Biochemist: Our target is a bacterial Trp-rich protein of the TIGR02450 family, or possibly one domain of it, and the binder is an antibody Fv.

The target sequence is: MRQRPRSRITPPRPPRPPNRFSRLKLPGSKWTALQPQNQEKHFVVHDWVETQSEELEIEAIQSHRFYKIHWKALKNADKWQMGWH

The starting design is: VH: EVQLVESGGGLVQPGGSLRLSCVASGFTFSKSQMNWVRQAPGKGLEWLSYILIYVGDAYYADSVKGRFTISRDNAKNSMYLQMNSLRAEDTAVYYCVREDIFEVDNTKVQIMVSWGQGTLVTVSS VL: DIVMTQSPLSLPVTPGEPASISCRSSQSLLNDDINLLDWYLQKPGQSPQLLIYLASNRFSGVPDRFSGSGSGTDFTLKISRVEAEDVGVYYCMQSRNHYTFGQGTRLEIK

Where do they meet?

Structural biologist: The site spans target strands carrying K30, E57, E59 and H64 through Y67, and loops carrying N38 through E40, I61 through S63, and W84. All structures and binding effects we discuss are inferred by computation, not measured. Binder residues carry a VH or VL label, and the rest are the target's. Numbering is sequential along each chain, with no antibody scheme.

Biochemist: Will VH Y50→D + VL N31→H + VL R96→S let the binder engage the target more strongly?

Structural biologist: No, far less strongly, by prediction. Originally, VH Y50 lies against I61 and H64 and hydrogen-bonds to the I61 backbone. VL N31 bonds to N38, E40, R65 and Y67, and VL R96 to Q39. None of the replacements keeps a lasting contact, the binder shifts, and VL residues 32 to 34 lose their partners too. The blame cannot be divided among the substitutions.

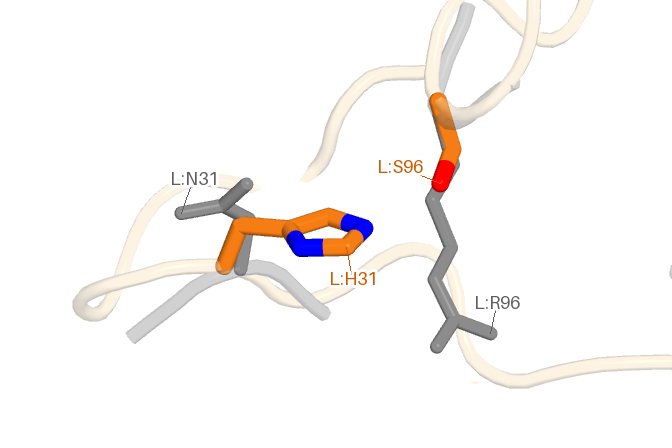
VL N31→H + VL R96→S, with the old binder laid onto the new pose, old side chains gray and new ones orange; target residues, blue elsewhere, are too distant to draw. Only one of the repeated predictions is pictured each time, with dashes for its possible hydrogen bonds; the text follows the consensus of the predictions, so the two can differ.

Biochemist: In the model, does VH Q110→L + VL S95→T + VL Y99→L tighten or loosen the complex?

Structural biologist: It loosens it. Leucine at VH 110 keeps the backbone bond to H64 but gives up contact with the acidic E59. VL L99 only grazes H64, where tyrosine rests firmly, and VL 95 is marginal either way. Either loss could matter.

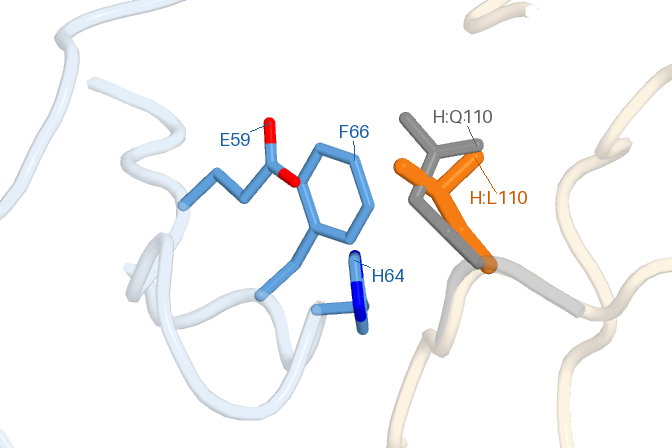
VH Q110→L with target E59, H64 and F66.

Biochemist: Would VH D57→H likely compromise the binder's hold?

Structural biologist: Yes, probably severely. The aspartate forms a salt bridge with K30 and leans on W84. The variant cannot be placed reliably, so its contacts are unknown, but losing the negative charge beside K30 is a plausible cause.

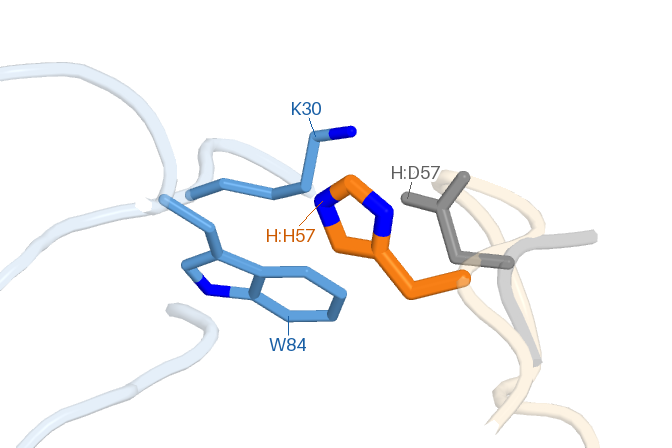
VH D57→H laid onto the earlier pose, with target K30 and W84.

Biochemist: Does the VL D32→E variant lose affinity?

Structural biologist: No, predicted affinity is about preserved. The longer acid still hydrogen-bonds to N38 and adds a salt bridge with R65, while VL N31 loses touch with N38. These may offset each other. The starting sequence remains the working design.

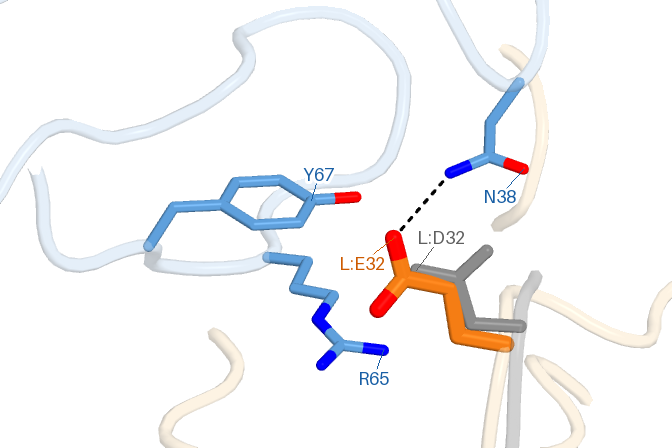
VL D32→E with target N38, R65 and Y67.

Biochemist: Would VH Y50→E + VL N31→G + VL H98→N be preferred over the working design?

Structural biologist: No, the working design is expected to bind far better. The variant removes the ring against I61 and H64, the amide bonding around E40 and Y67, and the histidine against Q62. No trustworthy arrangement emerges, so I cannot say which matters most.

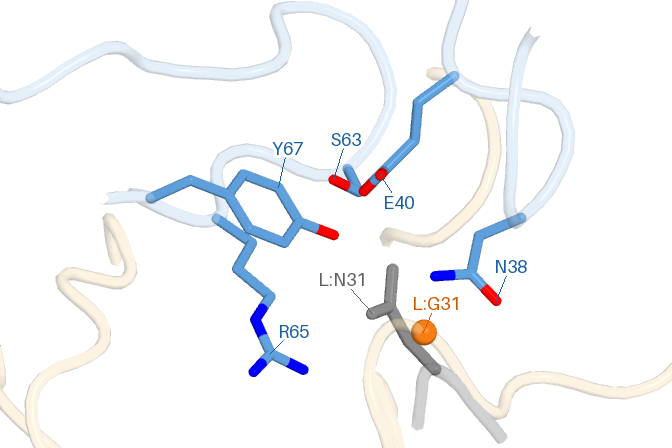
VL N31→G laid onto the earlier pose, with target N38, E40, S63, R65 and Y67.

Biochemist: Will VH T107→D + VH K108→M + VL L36→N strengthen engagement?

Structural biologist: No, predicted engagement is far weaker. In the working design, VH T107 touches R65, VH K108 pairs with E57 and lies along F66, and VL L36 meets S63. Methionine cannot form that salt bridge, but the variant's placement is uncertain and any of the three could contribute.

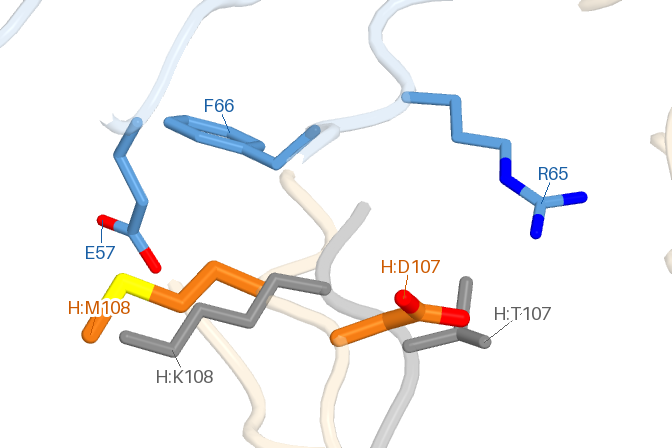
VH T107→D + VH K108→M laid onto the earlier pose, with target E57, R65 and F66.

Biochemist: Does VH L52→R tighten or loosen the modelled complex?

Structural biologist: It loosens it. Leucine sits against the hydrophobic I61 and W84. Arginine keeps both and reaches V44, but brings a positive charge near K30, and VH Y50 loses its packing against I61. Repulsion may outweigh the added contact.

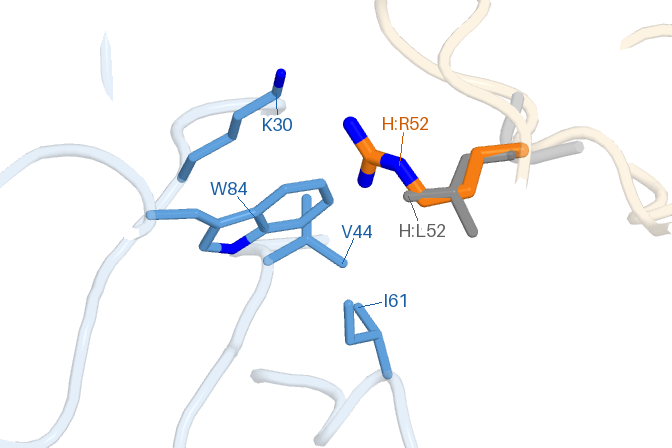
VH L52→R with target K30, V44, I61 and W84.

Biochemist: Would VL R96→F likely compromise the hold?

Structural biologist: Unlikely; the hold would probably tighten. Arginine's hydrogen bond to Q39 gives way to a ring lying against N38 and Q39, whose flat amides may suit an aromatic face. Nearby, VL N97 switches from hydrogen bonding to packing with Q62. This becomes the working design.

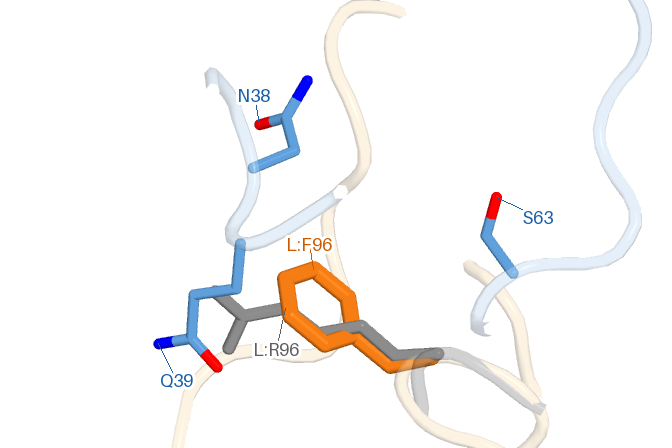
VL R96→F with target N38, Q39 and S63.

Biochemist: From there, does VL F96→I lose affinity?

Structural biologist: Yes, predicted affinity falls. Isoleucine leaves N38 and Q39 and merely brushes Q62 and S63. Polar contacts gained elsewhere apparently do not compensate, suggesting that the ring's shape and reach matter beyond hydrophobicity.

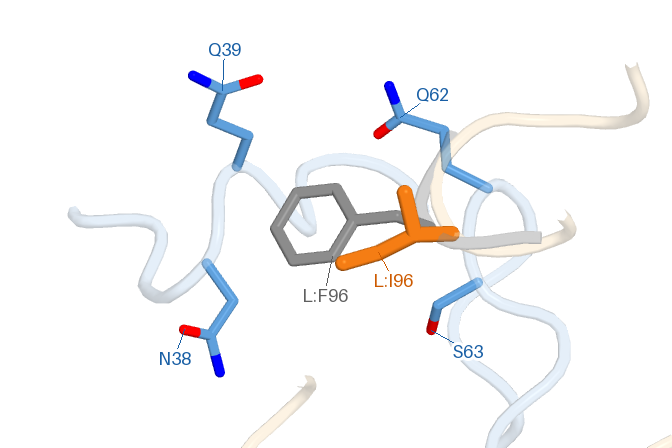
VL F96→I with target N38, Q39, Q62 and S63.

Biochemist: Would VL D32→P be preferred for engaging the target?

Structural biologist: No, the working design binds better in the model. Proline loses aspartate's hydrogen bond to N38 and hardly reaches the target. It may also constrain the loop unfavorably.

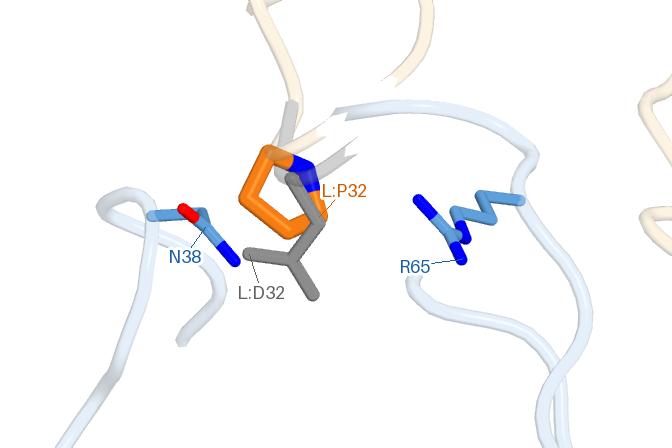
VL D32→P with target N38 and R65.

Biochemist: Will VL Q27→S let the binder engage more strongly?

Structural biologist: No, about as strongly, by prediction. Glutamine only skims Q39 here, and serine makes no persistent contact, so there seems little to lose. The working design keeps glutamine.

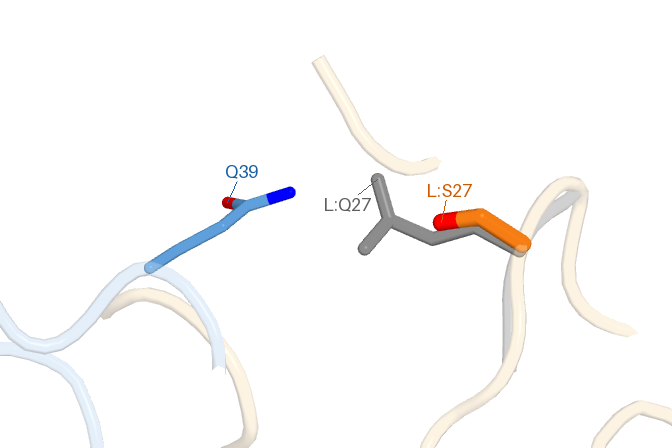
VL Q27→S with target Q39.

Biochemist: Does VL L30→Q + VL I34→R + VL F96→H tighten or loosen the computed complex?

Structural biologist: It loosens it. VL 30 stays on the fringe of N38. At VL 34, packing against R65 is replaced by a nearby like charge, while VL H96 keeps Q39 but loses N38. VL N31 also loses its bond to Y67. Repulsion and reduced packing are both plausible, though neither is isolated.

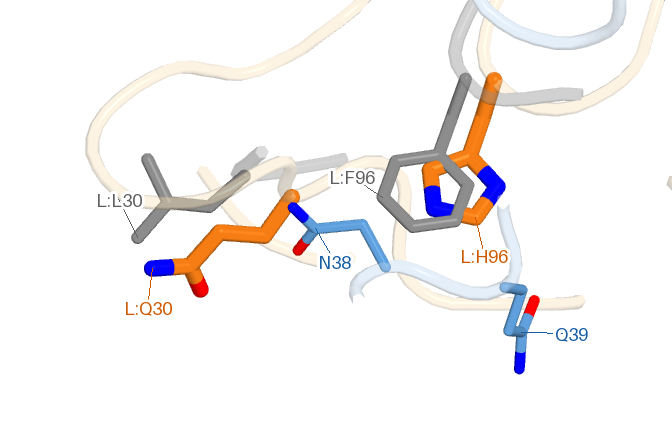
VL L30→Q + VL F96→H with target N38 and Q39.

Biochemist: Would VH T107→D + VH Q110→H + VL H98→S likely compromise the hold?

Structural biologist: Yes, it likely would. VH D107 trades packing for a salt bridge with R65, and VH H110 hydrogen-bonds to E59, both seemingly helpful. But VH 110 no longer rests against E59 and H64, nor VL 98 against Q62, although their backbone bonds survive. The contacts do not clearly explain the net result.

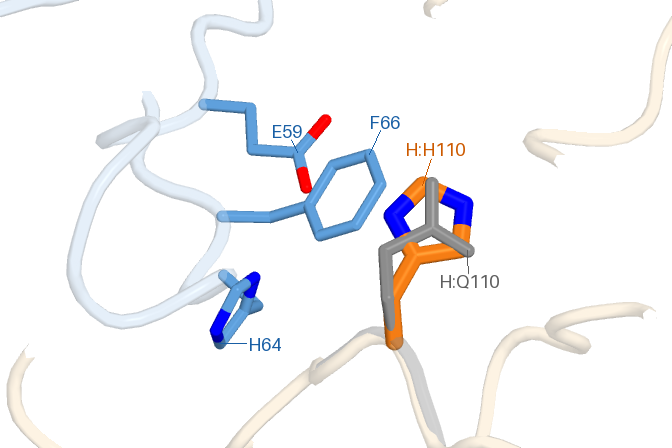
VH Q110→H with target E59, H64 and F66.

Biochemist: Does VL H98→R alone lose affinity?

Structural biologist: Yes, computed affinity drops. Like serine, arginine retains the backbone bond to Q62 without histidine's packing there. VH Q110 gains a bond to E59, yet the ring's fit appears to count for more.

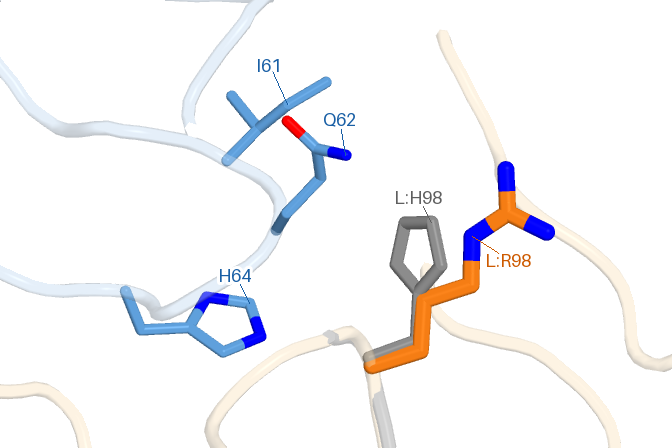
VL H98→R with target I61, Q62 and H64.

Biochemist: Would VH Q110→R + VL D32→N + VL N97→Y be preferred over the working design?

Structural biologist: Yes, it is predicted to bind better. VH R110 keeps glutamine's contacts with E59, H64 and F66 and adds a salt bridge to E59. VL 32 moves its hydrogen bond from N38 to Y67, and VL Y97 covers Q39 as well as Q62. VL Q27 also gains a bond to Q39. Charge pairing and broader packing may both help, but the credit belongs to the set, which joins the working design.

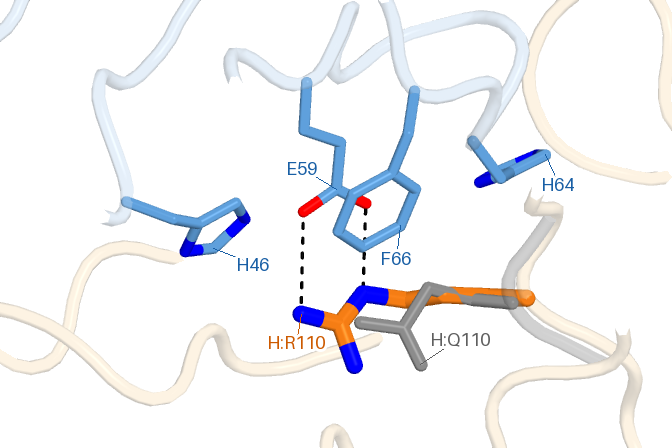
VH Q110→R with target H46, E59, H64 and F66.

Biochemist: In the model, does VH K108→L tighten or loosen that complex?

Structural biologist: It loosens it. Leucine preserves the backbone bond and packing with F66 but cannot pair with E57, and VH V109 slips off H64. The missing positive charge is the likeliest reason, consistent with the earlier variant containing methionine here.

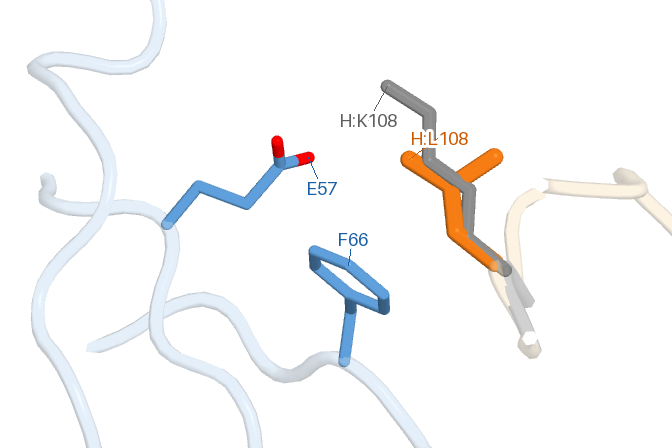
VH K108→L with target E57 and F66.

Biochemist: Would VH D57→E likely compromise the hold?

Structural biologist: Unlikely; it probably stays about the same. Glutamate keeps both the K30 salt bridge and the W84 contact. Set beside the histidine variant, this suggests that charge matters more than length. Aspartate stays.

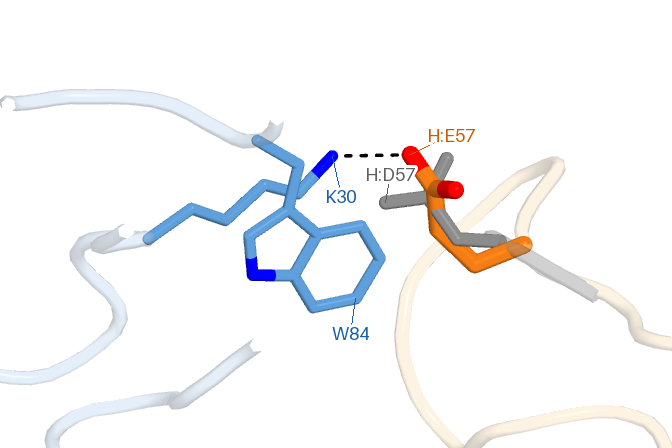
VH D57→E with target K30 and W84.

Biochemist: Which design comes out best overall?

Structural biologist: The one carrying VH Q110→R + VL D32→N + VL R96→F + VL N97→Y. It is predicted to bind far better than the start, with a confidently modelled interface.

Its sequence is: VH: EVQLVESGGGLVQPGGSLRLSCVASGFTFSKSQMNWVRQAPGKGLEWLSYILIYVGDAYYADSVKGRFTISRDNAKNSMYLQMNSLRAEDTAVYYCVREDIFEVDNTKVRIMVSWGQGTLVTVSS VL: DIVMTQSPLSLPVTPGEPASISCRSSQSLLNNDINLLDWYLQKPGQSPQLLIYLASNRFSGVPDRFSGSGSGTDFTLKISRVEAEDVGVYYCMQSFYHYTFGQGTRLEIK

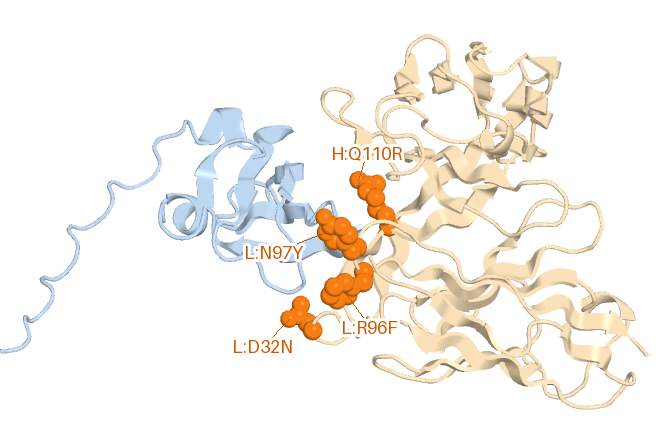
The whole final complex, with the target pale blue, the binder pale orange and side chains that differ from the start as orange spheres.

Biochemist: So what does this target want from a binder?

Structural biologist: The predictions favor matched charges across its strands: an acid at VH 57 for K30, lysine at VH 108 for E57, and possibly arginine at VH 110 for E59. They favor rings along its loops, namely VL F96 against N38 and Q39, VL H98 against Q62, and possibly VL Y97 between them. The support for VH R110 and VL Y97 comes only from a combined variant.

They also favor keeping VH L52 on I61 and W84 and a hydrogen-bonding side chain at VL 32. The VH Y50 ring and VL N31 amide look important, though neither is changed alone. Backbone bonds to Q62, H64 and F66 underpin the interface, but several weaker variants in the model retain them, so side-chain fit still seems to count.

The predictions argue against positive charges beside K30 or R65, removing the charged partners of target K30 and E57, proline at VL 32, and giving up the rings at VL 96 and VL 98.